Q: The target is archaeal translation initiation factor 5A, with this sequence: MKQLSIRKTDAKSLKPGSYFIIDEEPCKVVSVEKSKPGKHGSAKANIMAIGFFDGRKRNVIMPVDRMVDVPVIDKRSATVIADLGDNLQLMDSDTYETYEVPRPKDEEMAAKIELNVGVEVWDLMGRKIITRVK

The starting minibinder is: EEEEERNALWARLYRALERAARREGRPEEASSLFLEIPDNDRQARALLRAVERGEDLSALYEVVEEAREEEEEEEQ

Computed backbone of the complex, before any changes:
Amino acid sequence: MKQLSIRKTDAKSLKPGSYFIIDEEPCKVVSVEKSKPGKHGSAKANIMAIGFFDGRKRNVIMPVDRMVDVPVIDKRSATVIADLGDNLQLMDSDTYETYEVPRPKDEEMAAKIELNVGVEVWDLMGRKIITRVK
Amino acid sequence: EEEEERNALWARLYRALERAARREGRPEEASSLFLEIPDNDRQARALLRAVERGEDLSALYEVVEEAREEEEEEEQ
């Protein structure tokens, strides 16, 4: 079993489109607004981000030198082998392991779900979610 | 600088997706589209142009699908 990994970087290295962890939720950055260099005190970063699993907007302010955790994203391919209602049972295309994931919440992706369809799955911090229906 | 342009692009993209999803009565779809578009400025611009043209959510998801297919091909 591959150990989950988190990398560290400083807050000023975050960019729109990248990920970092806020309160145990992996979040995708929307914007990073930095305070002007040269003022007294630490420079600050005002970061807006979207939670990957809950879809909620977050705003956090921290010193630009604050170390933050960046999730390692494990991208998998799988096939839908059972529809359990609120969950789907998938089989990993490489390992043939089976596992359950939540049914996608977005209407467009959910409409494509049917038995034997291929999906992309992201595993972040031991949690799995369908990110694309092939 | 490039950082400022990228920050403006992605922030404008998110706001445009939010307005489009709200107009169709499906506000949660803005976050879904934003999370699904690859971390690629060219493809973020393509999505931004589609949403600003007034494309519906179904068409926006098609743009995202094309972007992800292009990224897979580029990764060898």
């Amino acid at each position: 079993m591959k150990q989950l990994s988190i990398r560290k970087t400083d807050a000023k290295s975050l960019k729109p489109g990248s990920y970092f962890i806020i309160d145990e939720e992996p979040c995708k950055v929307v914007s990073v607004e930095k305070s002007k260099p040269g003022k007294h005190g630490s420079a600050k970063a005002n970061i807006m981000a979207i939670g990957f699993f809950d879809g909620r907007k977050r705003n956090v302010i921290m010193p630009v030198d604050r170390m933050v955790d960046v999730p390692v994203i494990d991208k998998r391919s799988a096939t839908v082998i059972a529809d359990l209602g609120d969950n789907l049972q998938l089989m990993d295309s490489d390992t043939y392991e089976t596992y359950e994931v939540p049914r996608p919440k977005d209407e467009e992706m959910a409409a494509k779900i049917e038995l034997n369809v291929g999906v992309e799955v992201w595993d972040l911090m031991g949690r799995k979610i369908i990110t694309r229906v092939k | 600088e490039e950082e400022e342009e990228r920050n403006a692009l992605w922030a404008r993209l998110y706001r445009a997706l939010e307005r489009a999803a709200r107009r169709e009565g499906r506000p949660e779809e803005a976050s879904s589209l934003f999370l699904e578009i690859p971390d690629n400025d060219r493809q973020a611009r393509a999505l931004l142009r589609a949403v600003e043209r007034g494309e519906d959510l179904s068409a926006l998801y098609e743009v995202v699908e094309e972007a992800r297919e292009e990224e897979e091909e580029e990764e060898q």

A: All structures and effects on binding described here are computed predictions, not laboratory measurements.

Q: The first design is S31A/D39A. Binder S31 touches target G55 and hydrogen-bonds to its backbone, while binder D39 rests on target G17. Should this bind worse than the start?

A: No, it should bind better, and it becomes the running best. Both alanines still touch their glycines, the hydrogen bond goes, and binder E69 gains a salt bridge to target R132. Small nonpolar side chains may suit the exposed backbone around glycine, though neither replacement can be credited alone.

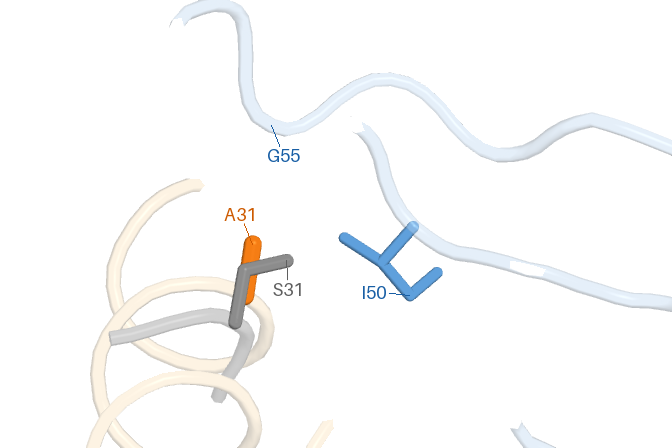
S31A beside target I50 and G55, with the old side chain gray, the new one orange and target residues blue. These views use one predicted model apiece and draw its polar contacts as dashes; the description keeps to bonds found in a majority of the models.

Q: Binder N7 touches target S31 and V32, hydrogen-bonding to the latter's backbone, and binder E69 pairs with target R132. Does N7L/E69Y weaken binding?

A: Yes, predicted binding is far weaker, so the running best stands. The binder has no reliable placement from which to read contacts. Leucine's side chain cannot hydrogen-bond, which may matter, but tyrosine also removes a charge.

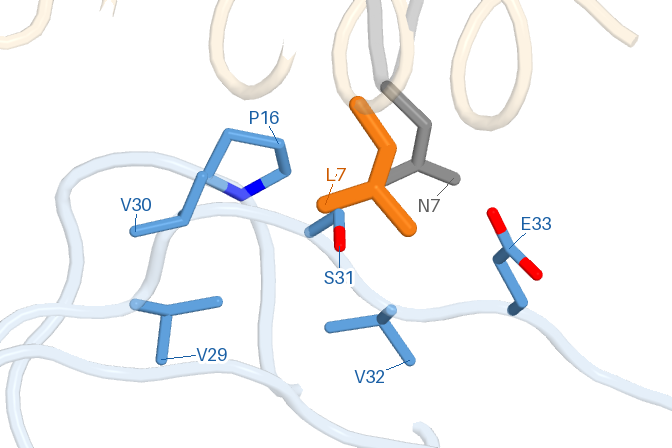
N7L overlaid on the earlier design's pose, with target P16, V30, S31 and V32.

Q: Binder A11 grazes target V30. Binder L35 lies against target K28, I50 and F52, and its backbone hydrogen-bonds to that lysine. Does A11Y/L35Q improve on the running best?

A: No, modelled binding declines sharply, and no dependable bound arrangement emerges. Polar glutamine may suit that hydrophobic patch poorly, or tyrosine may crowd a site that held only a methyl group.

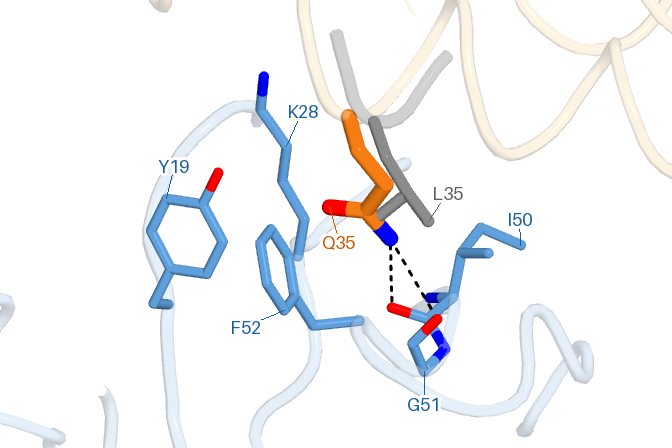
L35Q among target Y19, K28, I50 and F52.

Q: L35F/E69Y changes that same leucine and the glutamate paired with target R132. Should it bind worse?

A: No, it should bind about equally, and it is not kept. Binder F35 spreads across a wider patch, including target Y19, F52, W122 and L124, while binder Y69 only brushes target R132. Salt bridges to target K57 and E107 also disappear, perhaps offsetting the added packing. Since E69Y is tolerated here, N7L looks the likelier cause of the earlier drop.

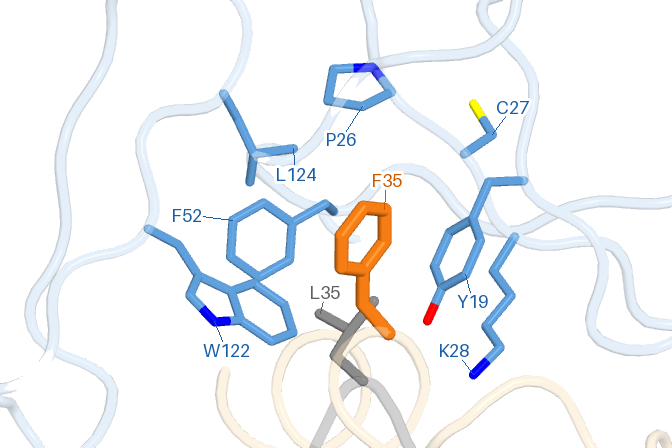
L35F with target Y19, K28, F52, W122 and L124.

Q: Binder E36 sits near the like-charged target D106. Binder Y61 hydrogen-bonds to that aspartate and touches target E108. Does E36R/Y61V weaken binding?

A: No, predicted binding looks unaffected, and the running best stays. Binder R36 forms a salt bridge with target D106 and touches target M109, while binder V61 retains only target E108. Better charge pairing may balance the lost tyrosine contacts.

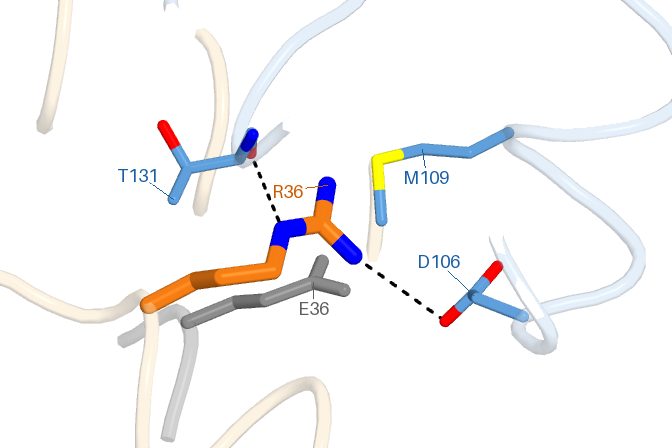
E36R near target D106, M109 and T131.

Q: Binder E65 skims target K112 and V133, and binder E72 pairs with target R132 close to target E120. Does E65A/E72D improve binding?

A: No, computed binding is on a par, so neither is kept. Binder A65 has no lasting contact, and binder D72 preserves the salt bridge. The shorter acid apparently suffices.

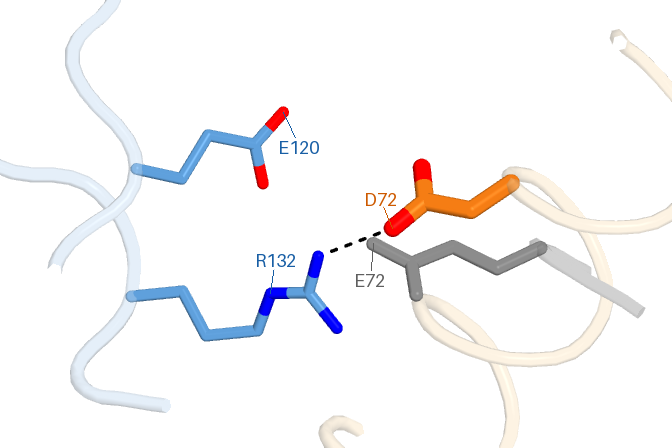
E72D with target E120 and R132.

Q: Binder W10 rests on target P16, and binder R26 forms salt bridges with target E107 and E108. Should W10I/R26N bind worse than the running best?

A: Yes, it should bind far worse, and its position on the target is uncertain. Aromatic rings stack well on proline, and arginine complements an acidic loop, so either loss could be responsible.

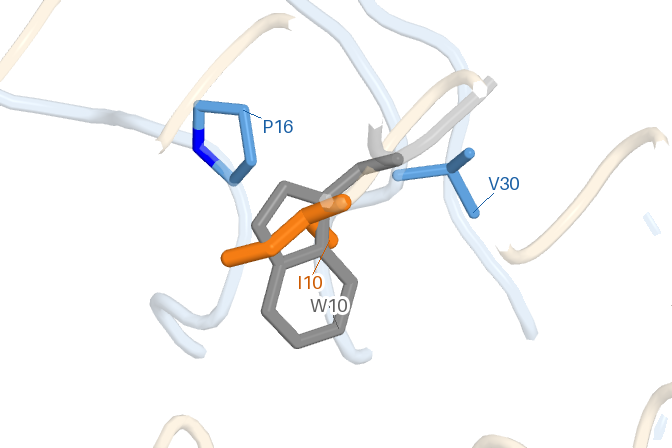
W10I beside target P16 and V30.

Q: W10Y/E36F replaces the binder's ring on target P16 and its acid near target D106. Does it weaken binding?

A: No, it strengthens predicted binding and becomes the running best. Binder Y10 covers target P16 and G17, and binder F36 meets target F52, M109 and T131. Binder R26 and E29 also gain contacts with the target's acidic loop. Keeping one ring while trading a repelled charge for hydrophobic packing may help, but the two contributions cannot be separated.

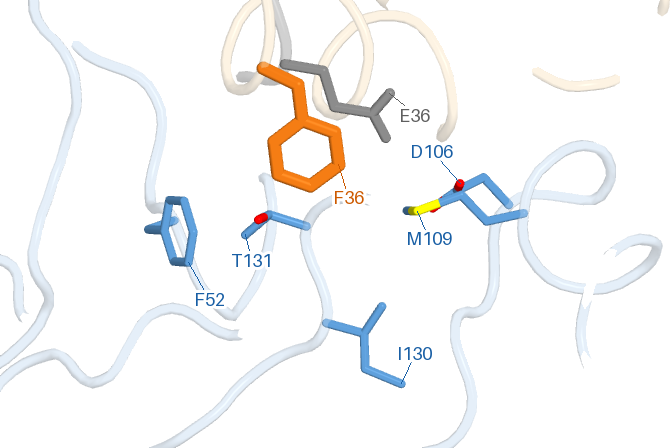
E36F among target F52, D106, M109 and T131.

Q: In the binder's first helix, E3 pairs with target K34, and N7 touches target P16 and S31 while hydrogen-bonding to the backbone of target V32. Does E3D/N7T improve binding?

A: No, modelled binding is comparable, and the running best holds. Binder D3 keeps the salt bridge, and binder T7 keeps the hydrogen bond and the contact with target S31. Both seem to preserve the chemistry that matters.

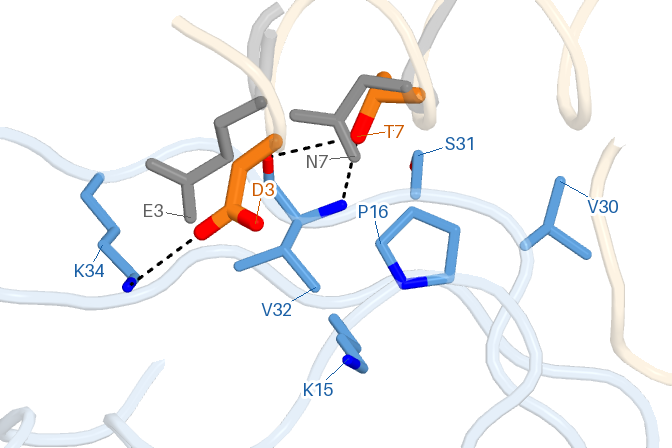
N7T and E3D with target P16, S31, V32 and K34.

Q: Binder Y10 lies on target P16 and G17, and binder R26 pairs with target E107 and E108. Should Y10Q/R26K bind worse?

A: Yes, it is expected to bind much worse, and it is dropped. Binder Q10 retains only target P16, and binder K26 only target E107. Binder R6 and R68 lose polar contacts too. Glutamine lacks a ring and lysine lacks arginine's broad charged group, so either may loosen the fit.

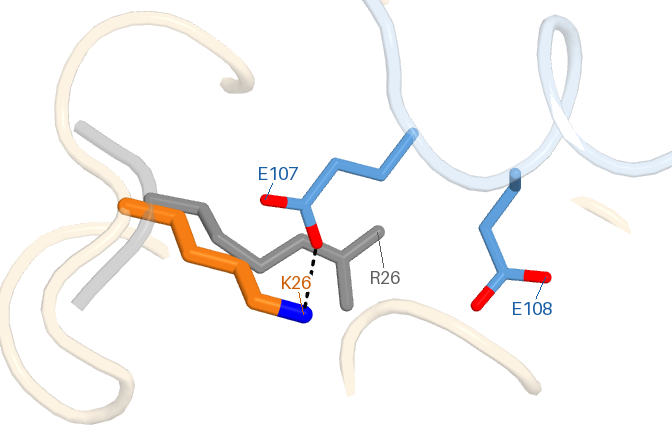
R26K beside target E107 and E108.

Q: Binder N7 hydrogen-bonds to the backbone of target V32, and binder S32, in the second helix, touches target D106. Does N7T/S32N weaken binding?

A: No, predicted binding looks unchanged, and neither is carried forward. Threonine again preserves the hydrogen bond, while binder N32 only grazes target D106. A neutral polar residue seems acceptable at both sites.

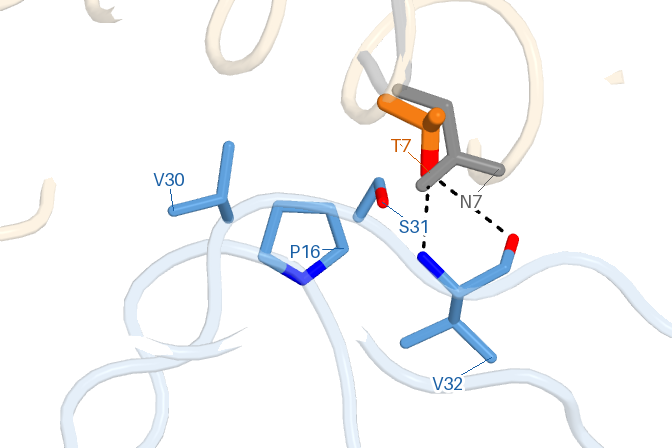
N7T with target P16, V30, S31 and V32.

Q: Binder F36 contacts target F52, M109 and T131, whereas binder Q43, in the third helix, has no consistent partner. Does F36G/Q43F improve on the running best?

A: No, computed binding is level, so the running best remains. Neither new residue keeps a hold on the target. The contacts do not explain why losing the ring costs so little, and the result cautions against crediting binder F36 for the earlier gain.

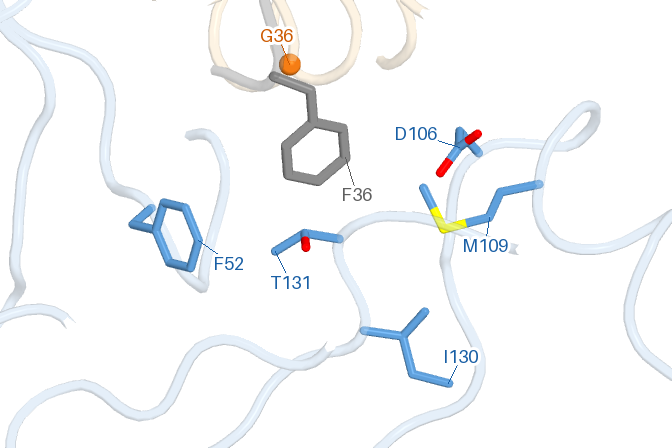
F36G near target F52, D106, M109 and T131.

Q: Binder E18 forms a salt bridge with target K57, and binder E65 now forms one with target R132. Should E18I/E65F bind worse?

A: No, it should bind about the same, and it is not adopted. Binder I18 loses contact, while binder F65 lies against target M109 and R132. That packing may compensate for the lost salt bridges, which include binder E69's, or those bridges may contribute little.

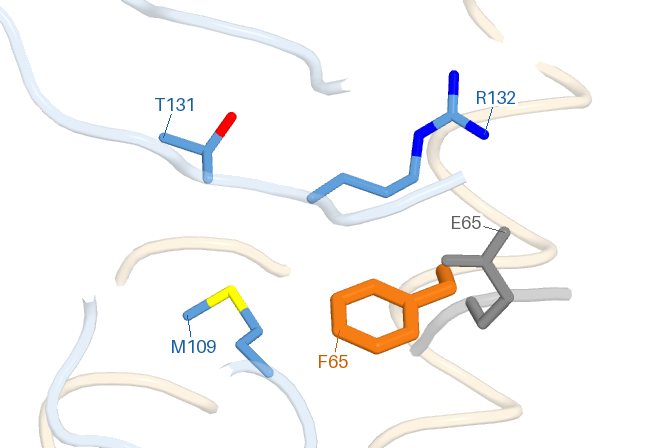
E65F with target M109, T131 and R132.

Q: Binder R26 pairs with target E107 and E108. In the binder's fourth helix, R68 pairs with target E120, hydrogen-bonds to target T131 and touches target R132. Does R26Y/R68L weaken binding?

A: Yes, predicted binding falls steeply, and the design is set aside. The binder shifts: its Y26 hydrogen-bonds to target D106, and its L68 finds no lasting partner. Removing two positive charges that face acids probably undermines the original placement, though their shares are unknown.

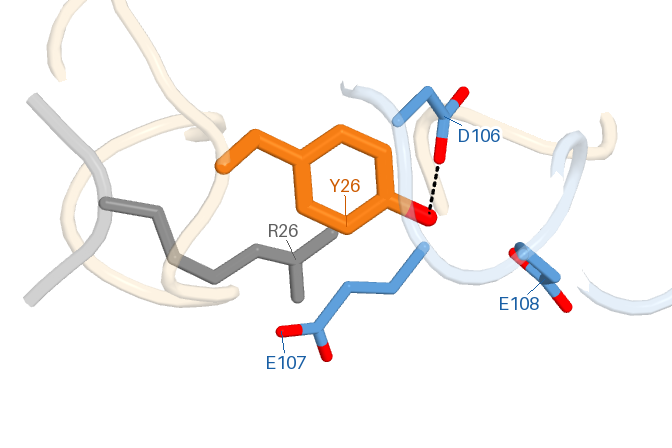
R26Y beside target D106, E107 and E108.

Q: Binder S32 touches target D106, and binder E69 pairs with target R132. Does S32E/E69Q improve binding?

A: No, modelled binding declines greatly, leaving the running best in place. Binder E32 puts a negative charge against target D106, and binder Q69 scarcely reaches target R132. Repulsion is the likelier cause, since other designs tolerate both asparagine at binder position 32 and loss of that salt bridge.

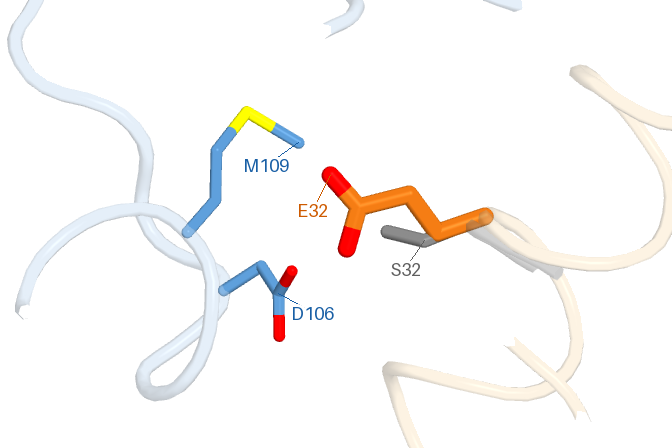
S32E with target D106 and M109.

Q: Binder A11 lightly touches target V30, and binder D56 sits in a loop without regular target contact. Should A11S/D56S bind worse?

A: No, it should bind better, and it becomes the running best. Binder S11 brushes target V30 and S31, binder S56 still has no partner, and binder S58 gains a hydrogen bond to target E108. Removing an acid might ease the approach to that acidic loop, but these small contact changes do not clearly explain the gain.

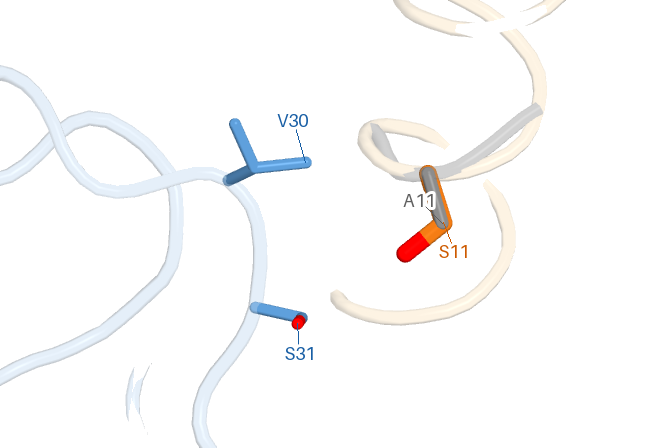
A11S beside target V30 and S31.

Q: Binder Y10 still covers target P16 and G17, and binder R26 still pairs with target E107 and E108. Does Y10A/R26Y weaken binding?

A: Yes, predicted binding is far weaker, with no trustworthy placement, so neither is kept. Losing the ring, the charge or both probably removes an anchor.

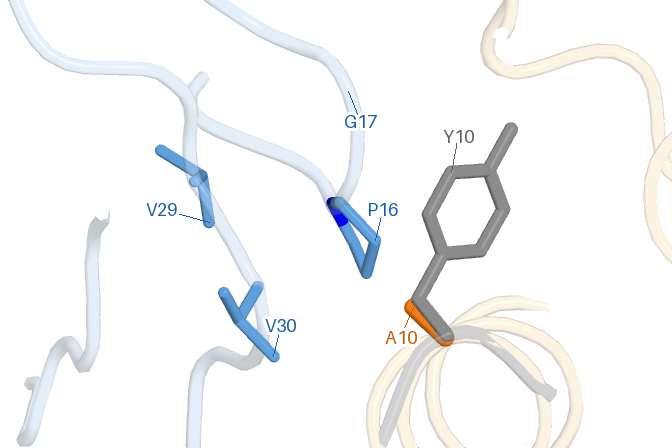
Y10A with target P16, G17, V29 and V30.

Q: Binder E29 touches target D106 and hydrogen-bonds to the backbone of target E107, close to its negative charge. Binder A39 rests on target G17. Does E29A/A39P improve on the running best?

A: No, computed binding is on a par, and the running best stands. Binder A29 loses contact, binder P39 skims target G17, Y19 and K28, and binder Y61 gains a hydrogen bond to target D106. Relief from repulsion may offset the lost contacts.

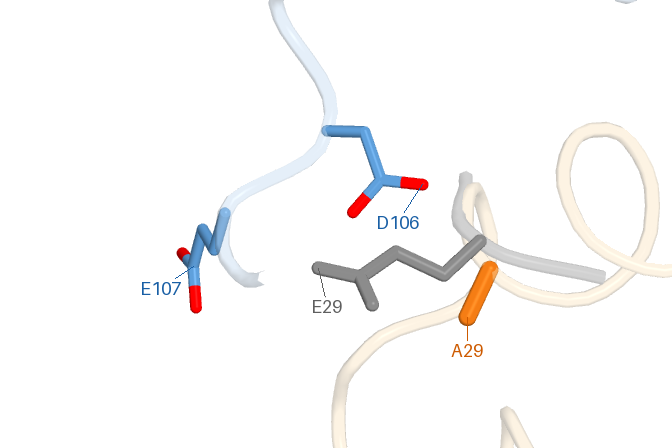
E29A near target D106 and E107.

Q: Which design is best overall?

A: It is W10Y/A11S/S31A/E36F/D39A/D56S, predicted to bind far better than the start, with a confidently modelled interface. Its sequence is: EEEEERNALYSRLYRALERAARREGRPEEAASLFLFIPANDRQARALLRAVERGESLSALYEVVEEAREEEEEEEQ

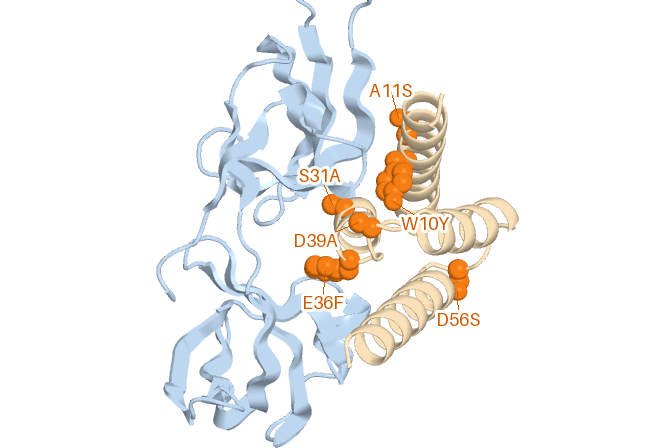
The final complex, with the target pale blue, the binder pale orange and side chains that differ from the start as orange spheres.

Q: What does this target want from a binder?

A: The predictions favor a hydrophobic centre, with binder F34 and L35 covering the patch around target K28, I50 and F52, and the backbone of binder residues 34, 35 and 37 hydrogen-bonding to that lysine. Leucine or phenylalanine appears to suit binder position 35.

Around that centre, they favor an aromatic ring at binder position 10 against target P16, and a hydrogen-bonding asparagine or threonine at binder position 7. They also favor arginine at binder position 26, facing target E107 and E108, and at binder position 68, facing target E120 and T131. Small residues suit binder positions 11, 31 and 39, while 18, 29, 36 and 65 seem permissive.

The changes to avoid in the binder are an acid at 32, glutamine at 35, leucine at 7, and loss of the ring at 10 or of either arginine. Because the replacements come in pairs, each preference is an inference. In particular, every design lacking that ring also lacks binder R26, so the predictions favor keeping both.